User: The target is an NTP pyrophosphohydrolase MazG-like domain-containing protein from Pasteurellaceae, possibly just one domain of it: MQQLIKNIEQWAENRNLINGSTPQKQMLKLMEEFGELCGGIARNNPEMIKDAIGDCFVVLVILRKQCKLDEELVYDIHCDNFQDYITSVISSLAQINESLGWDNITVECEISAVVGWLDYIAEYYNLNFQDCIAHAYDQIKDRKGKMIDGVFVKEEDL

The starting binder is an antibody Fv: VH: QVHLQQSGAELMKPGASVKISCKATGYTFTEYKIEWVKQRPGHGLEWLGEIAINSGRTHYNEKFKGKATFTTDTSSNTAYMQLSSLTSEDSAVYYCSRLLLSQRDSYWGQGTSVTVSS VL: DIVMTQATPSIPVTPGESVSISCRSNKSASYRDIFDLVYWFLQRPGQSPRLLIFRASKLASGVPDRFSGSGSGTAFTLRISRVEAADVGIYFCLQYDYGHYTFGAGTKLELK

The predicted pose of the binder on its target:
């Protein structure tokens, strides 16, 4: 887990995503990726779920680094009912967005809660959480491009 | 390194106002909040509130709303707290602080003594 | 309103002894059952406060491991093993709750 996080952080640093973009832009990306996760769940499509879990996690790692949250990521949460994911994650996303730029304690705690739900959703669909993350990292690790207006643009889209 | 230098002790009369300064060095001033804390003997520490330097957004402890006012001067890397309508209850040491509780650190000014005499 | 209670205002100690300092809250400090948002500070005589423990149990930067924190929910303890003369001062607990900081009244550690 820690090595995957370090690899994602280094990838993002090398593409100037930490200082060359904003937490607000990462929040929009996170909303997009969570939407894709919900889409996979609605279709009962394990490949879509696996891809979206990994992509959400990549975005959350980048967001943590942008907010200067350098402590070890803690994400062991207790979940009694899978059906609570939509309300719980939406609540956490709202709190993150409200807190950006002034309340990094809340940002850190709520990111941990979202990561915990990603882990729980993976387990619910018989997916390995680290495999989801490794899959997402493998898709991005050699990706080339450049920053345009605070957004990383893939070389194929230039 | 990170240093918060506060203005000197103040001897004030009841009903007056006082403005305490907190000059920050050793870091990018606009990236962090400044917290204000009051200490009276026998009353411990009381959080007065905070200011986010980049936006000027303030949050006051309801108990001190209307008593304390936070401002900044980003050109001099200085935060200010004004206390109005001073009473003997305002006699205390006041600290500015950069609390980094998500990063295992805190940085405090040396304190500013305010004495309100009748 | 959150109230952090340190029931013992002063504890006399001899160097080399171990001591425990208690702090209780009227509102759980647990955040989504992941973190306990309680912190401990030491204020030595004539000095500004210094962070000792963050999130109930983790050592702050540069703090020796003879300090430890424990507890969860509403009850928290700071333990100091092998007290030194330099540990004299006032110990404050702090709870963070949704943008608000609440300190306890403090516990003074004094040499006998």
């Amino acid at each position: 887990m820690q090595q995957l996080i370090k690899n994602i952080e280094q990838w993002a640093e090398n593409r100037n995503l930490i200082n060359g973009s904003t937490p607000q832009k990462q929040m929009l990306k996170l909303m997009e990726e969570f939407g894709e996760l919900c889409g996979g769940i609605a279709r009962n499509n394990p490949e879509m779920i696996k891809d979206a879990i990994g992509d959400c996690f990549v975005v959350l790692v980048i967001l943590r680094k942008q907010c200067k949250l350098d402590e070890e990521l803690v994400y062991d949460i207790h979940c009694d009912n899978f059906q609570d994911y939509i309300t719980s994650v939406i609540s956490s996303l709202a709190q993150i967005n409200e807190s950006l730029g002034w309340d990094n304690i809340t940002v850190e705690c709520e990111i941990s809660a979202v990561v915990g739900w990603l882990d729980y959703i993976a387990e619910y669909y018989n997916l390995n959480f680290q495999d989801c993350i490794a899959h997402a990292y493998d898709q991005i690790k050699d990706r080339k491009g450049k920053m345009i207006d605070g957004v990383f643009v893939k070389e194929e889209d230039l | 390194q990170v240093h918060l230098q506060q203005s000197g002790a103040e001897l004030m009369k009841p009903g007056a106002s006082v403005k305490i300064s907190c000059k920050a060095t050793g870091y990018t001033f606009t990236e962090y909040k400044i917290e204000w804390v009051k200490q009276r003997p026998g009353h411990g520490l009381e959080w007065l509130g905070e200011i986010a330097i980049n936006s000027g957004r303030t949050h006051y402890n309801e108990k001190f709303k209307g008593k304390a006012t936070f401002t900044t001067d980003t050109s001099s890397n200085t935060a200010y707290m004004q206390l109005s309508s001073l009473t003997s209850e305002d006699s205390a040491v006041y600290y500015c602080s950069r609390l980094l509780l998500s990063q295992r650190d805190s940085y405090w000014g040396q304190g500013t003594s305010v004495t309100v005499s009748s | 309103d959150i109230v952090m209670t340190q029931a013992t205002p002063s504890i006399p100690v001899t160097p080399g002894e171990s001591v425990s300092i208690s702090c209780r809250s009227n509102k759980s400090a647990s955040y989504r059952d992941i973190f306990d948002l309680v912190y401990w500070f030491l204020q030595r005589p004539g000095q500004s406060p210094r962070l000792l423990i963050f999130r109930a149990s983790k050592l702050a930067s540069g703090v020796p491991d003879r300090f430890s924190g424990s507890g969860s929910g509403t009850a928290f303890t700071l333990r100091i093993s092998r007290v030194e003369a330099a540990d004299v001062g006032i110990y404050f607990c702090l709870q963070y709750d949704y943008g608000h900081y609440t300190f306890g009244a403090g516990t003074k550690l004094e040499l006998k």

Where does it sit on the target?

Expert: All structures and binding outcomes here are computed by a model, and none is measured. Numbering runs sequentially along each chain.

VH meets target loops around K68, E71 and W102. VL covers a helix bearing target I105, C109, S112 and A113, along with nearby V74 and I77. The site mixes nonpolar surface with acidic side chains, including target D103, E108 and E110.

User: What happens with VH R57G and VH S102N together?

Expert: Predicted binding is about unchanged, so the starting design remains the running best. Glycine removes the contact between VH R57 and target W102. At VH 102, asparagine only grazes the target around L69, N104 and E108, much as serine does. The arginine contact may be dispensable, although the substitutions could offset each other.

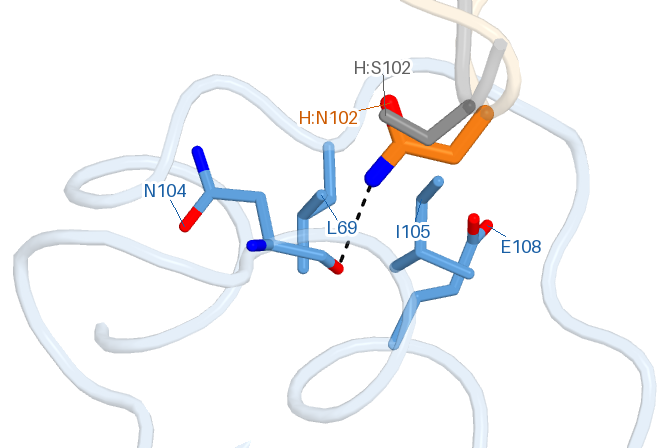
VH S102N is shown with the old side chain in gray, the new one in orange, and target L69, N104, I105 and E108 in blue. Only one of the repeated predictions is pictured each time, with dashes for its possible hydrogen bonds; the text goes by what most predictions agree on, which may be fewer bonds.

User: And VH Y32G with VL R32H?

Expert: This variant comes out ahead in the prediction and becomes the running best, carrying both substitutions forward. VH Y32 only brushes target K68, so glycine gives up little contact. VL H32 replaces the arginine's salt bridge to target E110 with a hydrogen bond, still rests against that residue, and also reaches target A113. A compact ring may suit this helix face, but either substitution could account for the gain.

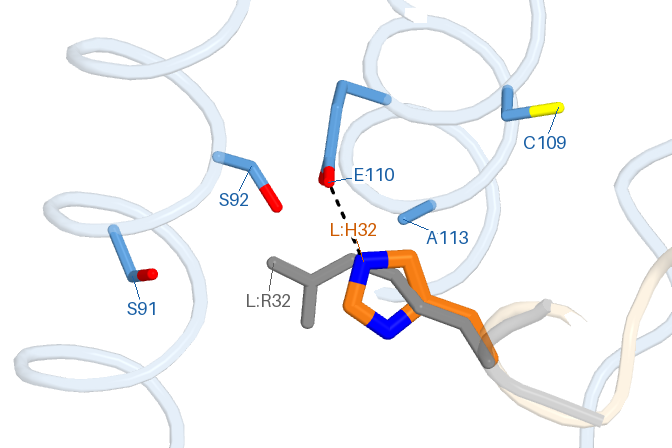
VL R32H is shown with target S92, C109, E110 and A113.

User: How does VL R55H with VL Y96T fare?

Expert: It is predicted to impair binding severely. Histidine at VL 55 loses the salt bridge to target E108 and hardly reaches it. Threonine at VL 96 stays against target I105 but loses the tyrosine's hydrogen bond to target D103. The VL G99 backbone gains a bond to that aspartate, apparently too little to make up for shortening side chains that reach the acidic groups.

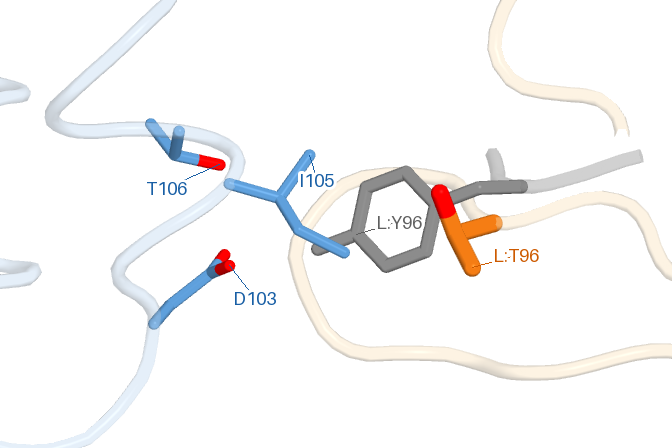
VL Y96T appears beside target D103, I105 and T106.

User: What about VH S102G with VH R104Y?

Expert: The pair is computed to be unfavorable. In the running best, VH S102 lies against target N104 and shares a backbone hydrogen bond with target D70, while VH R104 forms salt bridges to target D70 and E72. Glycine leaves only glancing contacts. Tyrosine meets target E71 and hydrogen-bonds to E108, but offers this acidic patch no positive charge. VH E31 and Q103 also lose their links to target K68, and VH H59 leaves target W102, so the cost may be spread widely.

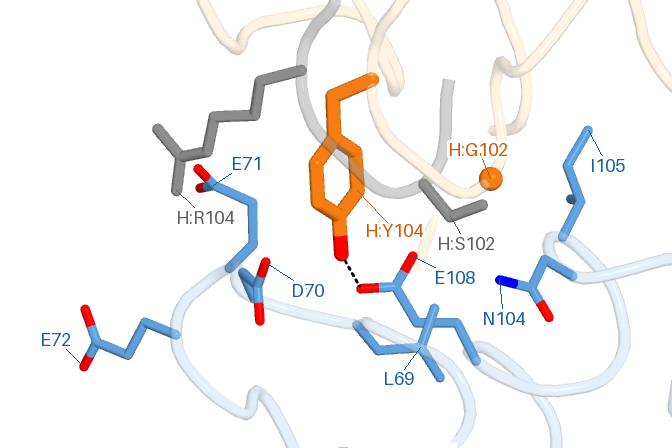
VH R104Y and S102G are shown with target D70, E71, E72, N104 and E108.

User: What do VL I34P and VL Y96W do?

Expert: They make the Fv less likely to bind, by the model. VL I34 spans target V74, I77, S112 and A113, whereas proline retains only V74. Tryptophan at VL 96 lies against target I105 and T106 without the hydrogen bond to D103. Elsewhere, VH S102 gains a bond to the target I105 backbone, and VH K33 loses its bond to the target W102 backbone. Reduced nonpolar coverage and the lost hydrogen bonds are both plausible causes.

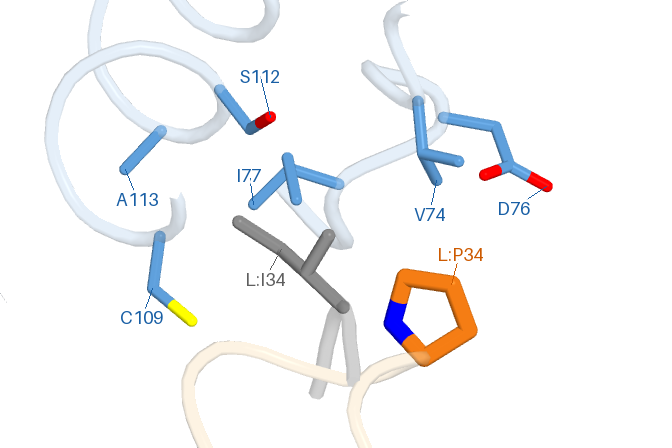
VL I34P is drawn with target V74, I77, S112 and A113.

User: And VH A52N alone?

Expert: It comes out behind in the prediction. Alanine sits against target W102, and asparagine exchanges that contact for a hydrogen bond to the target G101 backbone. A small nonpolar group seems more useful beside the indole ring than an amide, which must shed water to make its bond.

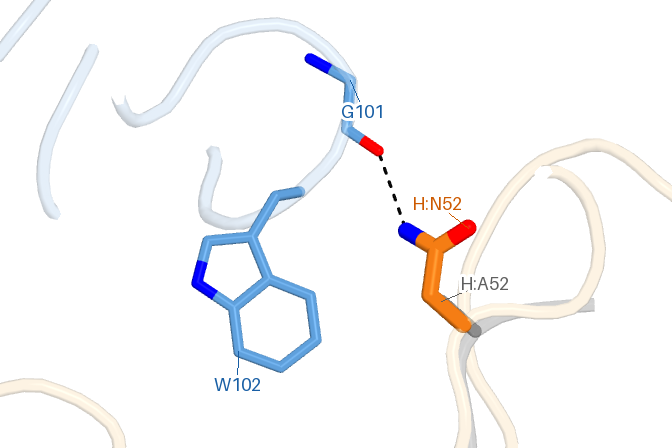
VH A52N is shown with target G101 and W102.

User: What about VH A52M, paired with VL L37A?

Expert: That variant is far less likely to bind, by the model. Methionine preserves the contact with target W102, but alanine at VL 37 loses the leucine's hold on target I105 and C109. The Fv shifts position, with VL I34 leaving target A113 and VL F35 leaving target V74. Losing the leucine may undermine the nonpolar patch, though the bulkier methionine could also drive the shift.

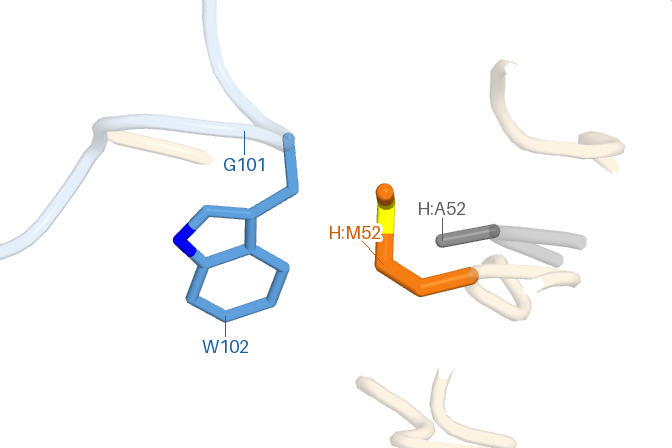
VH A52M appears with target G101 and W102.

User: How do VH H59Y and VL F35M compare with the running best?

Expert: Together they are predicted to impair binding. VH H59 rests against target W102, which tyrosine only skims. VL F35 covers target V74, C109 and S112, while methionine keeps just C109. Both sites lose contact, so neither can be singled out.

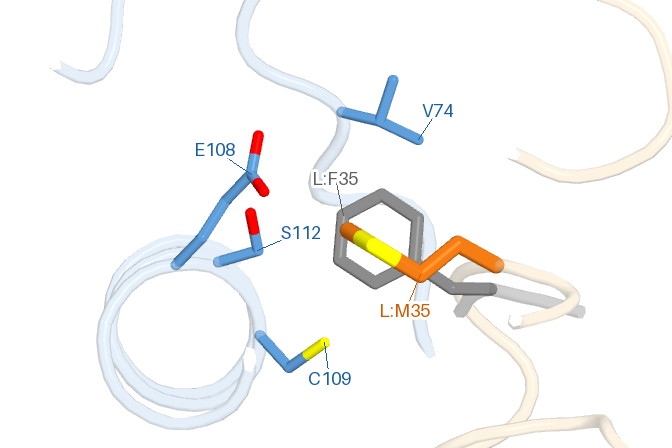
VL F35M is shown with target V74, E108, C109 and S112.

User: What happens with VH R104A and VL Y96R?

Expert: The variant falls far behind in the prediction. Alanine at VH 104 gives up the salt bridges to target D70 and E72. Arginine at VL 96 keeps contact with target I105, forms a salt bridge to D103 and hydrogen-bonds to T106. Those additions may be outweighed by the loss in VH, or a charged group may be costly to bury at VL 96.

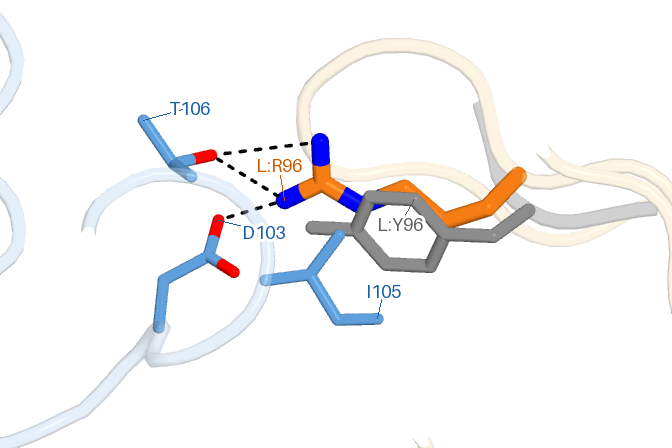
VL Y96R is drawn with target D103, I105 and T106.

User: And VL F35I by itself?

Expert: It is computed to be unfavorable. Like methionine, isoleucine retains target C109 but loses V74 and S112, and here no other substitution is involved. Hydrophobicity alone seems insufficient: the broad phenyl ring probably spans a surface that neither replacement can cover.

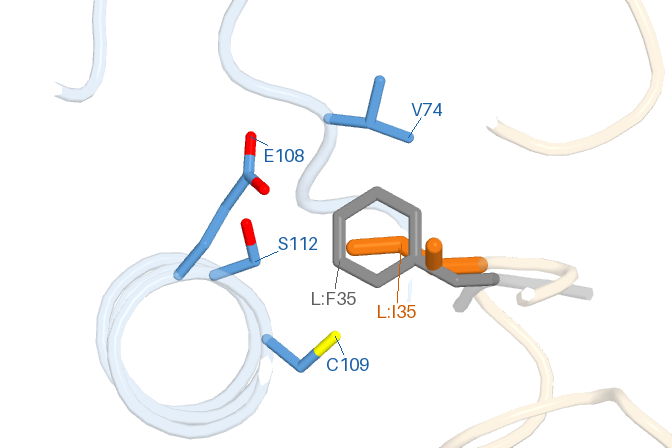
VL F35I appears with target V74, E108, C109 and S112.

User: What about VH S102T with VL Y96H?

Expert: This pair is predicted to improve binding, and both substitutions join the running best. Threonine at VH 102 lacks the backbone bond to target D70 but nestles against L69 and I105 as well as N104, plausibly helped by its extra methyl group. Histidine at VL 96 preserves the hydrogen bond to target D103 and the contact with I105.

Elsewhere, VH R57 gains a bond to the target E98 backbone and VL Y98 meets target Q95 and T106, while VL I34 loses target A113. The gain cannot be assigned to either substitution alone.

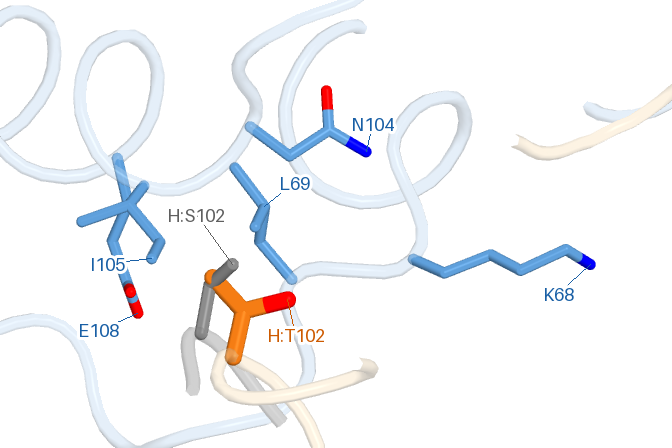
VH S102T is shown with target L69, N104 and I105.

User: How does VH R57K with VH R104K fare?

Expert: It comes out level in the prediction, leaving the running best in place. Lysine at VH 57 loses the salt bridge and backbone hydrogen bond to target E98 and scarcely reaches W102. VH R104 now pairs with target E71, and lysine preserves that salt bridge, suggesting that either positive side chain can serve there.

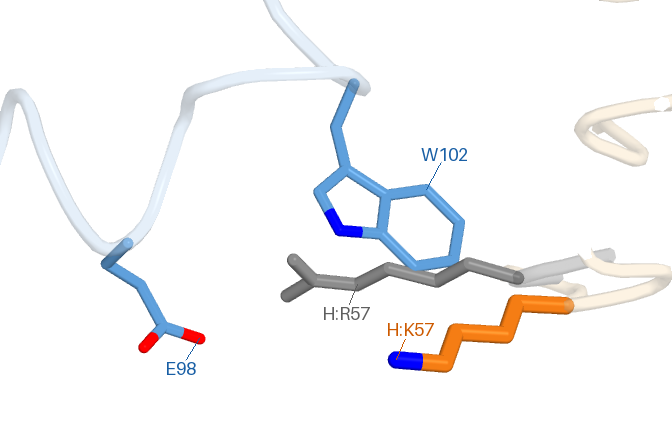
VH R57K is drawn with target E98 and W102.

User: And VH R57L alone?

Expert: Predicted binding hardly changes, and the substitution is not kept. Leucine makes no lasting contact, giving up all of the arginine's interactions with target E98 and W102. These apparently contribute little on balance, perhaps because water competes well for the charged groups.

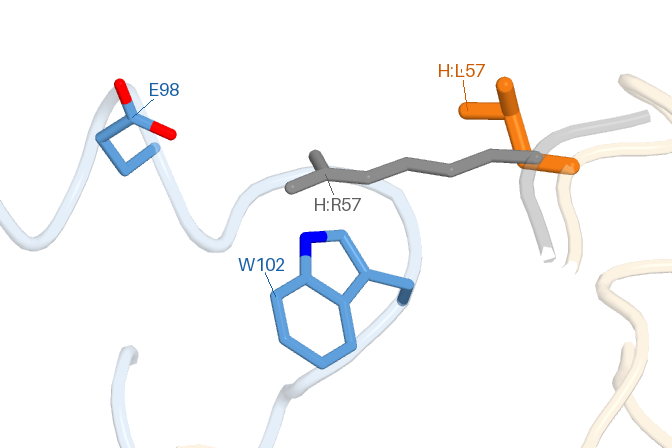
VH R57L is shown with target E98 and W102.

User: What do VH K33W and VH R57V do?

Expert: The pair is computed to be roughly neutral, so the running best stands. Like lysine, tryptophan at VH 33 lies against target W102, but its hydrogen bond moves from that residue's backbone to the backbone of target G101. Valine at VH 57 loses target E98 and W102, consistent with the tolerance already seen there.

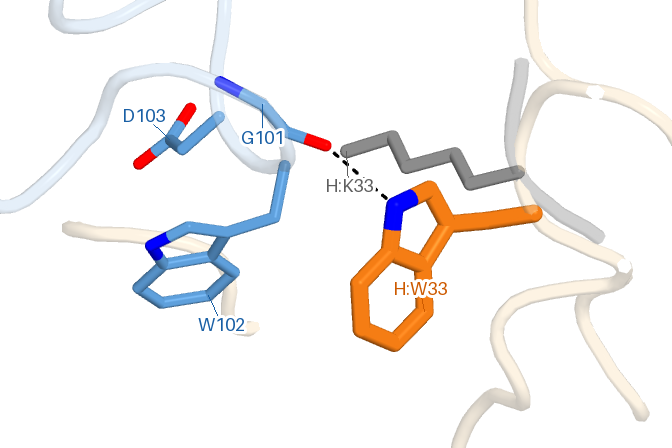
VH K33W appears with target G101, W102 and D103.

User: What about VH K33N?

Expert: This variant is more likely to bind, by the model, and becomes the running best. Asparagine keeps the hydrogen bond to the target W102 backbone while losing the lysine's packing against that residue. The contacts alone do not explain the gain. One possibility is that a short, neutral side chain makes the bond at less cost than a flexible, charged one.

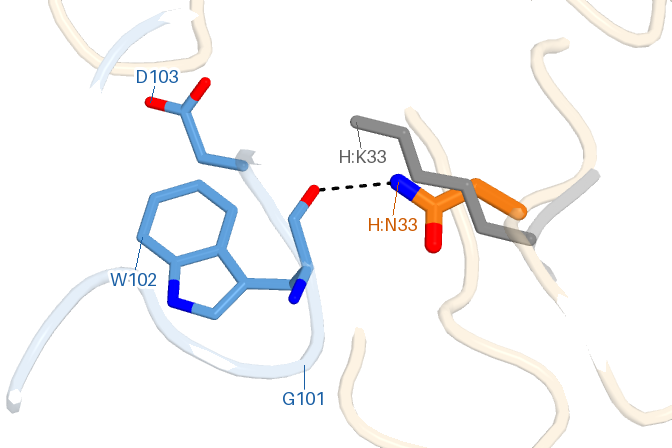
VH K33N is shown with target G101, W102 and D103.

User: And VL Y39Q?

Expert: It is computed to be strongly unfavorable. The tyrosine only grazes target I105, and glutamine has no stable contact. VH T102 also loses target N104, while VL H32 gains target W117. These modest changes do not account for so large a drop. The tyrosine may support neighboring loops, but that is an inference.

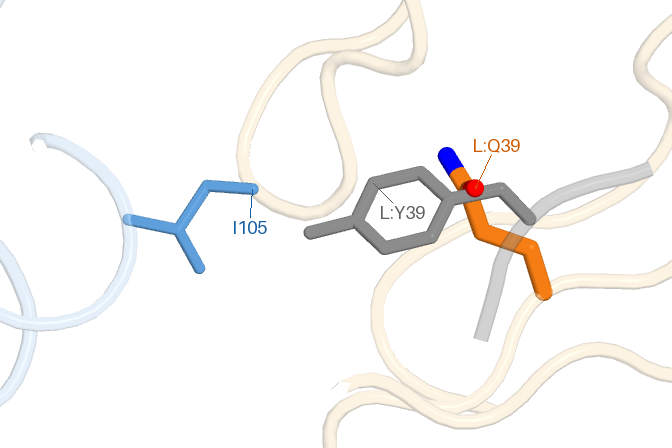
VL Y39Q is drawn with target I105.

User: Which design is best overall, and what does this target want from a binder?

Expert: The best carries VH Y32G, K33N and S102T with VL R32H and Y96H. It comes out far ahead of the start in the prediction, with a confidently modelled interface.

Its sequence is: VH: QVHLQQSGAELMKPGASVKISCKATGYTFTEGNIEWVKQRPGHGLEWLGEIAINSGRTHYNEKFKGKATFTTDTSSNTAYMQLSSLTSEDSAVYYCSRLLLTQRDSYWGQGTSVTVSS VL: DIVMTQATPSIPVTPGESVSISCRSNKSASYHDIFDLVYWFLQRPGQSPRLLIFRASKLASGVPDRFSGSGSGTAFTLRISRVEAADVGIYFCLQHDYGHYTFGAGTKLELK

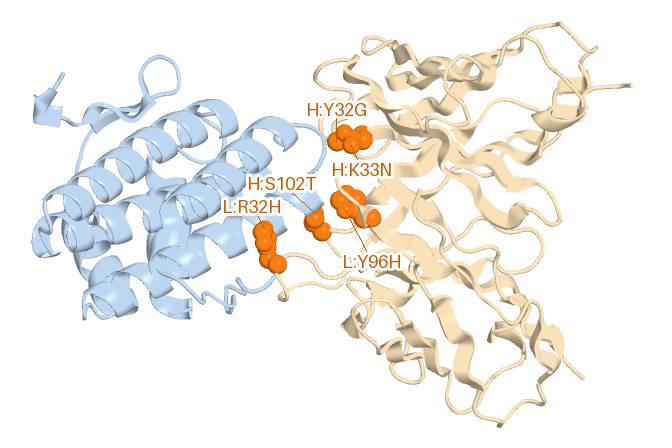
The final complex shows the target in pale blue and the binder in pale orange, with side chains that differ from the start as orange spheres.

The predictions favor nonpolar coverage of target V74, I77, I105 and C109, supplied by VL I34, F35 and L37. Single substitutions support keeping the aromatic rings of VL F35 and Y39. Beside target W102, they favor small, nonpolar VH A52 and a short, neutral hydrogen-bonding side chain at VH 33.

Paired substitutions give less certain support for positive charges at VH 104 and VL 55, facing the target's acidic D70 to E72 loop and E108. They also favor threonine at VH 102, and histidines at VL 32 and VL 96 that hydrogen-bond to target E110 and D103. VH 57 tolerates varied side chains despite its contacts.

The changes to avoid, by the model, are trimming the VL nonpolar patch, removing the positive charge at VH 104 or VL 55, placing an amide at VH 52, and treating VL Y39 as expendable because it makes so little contact.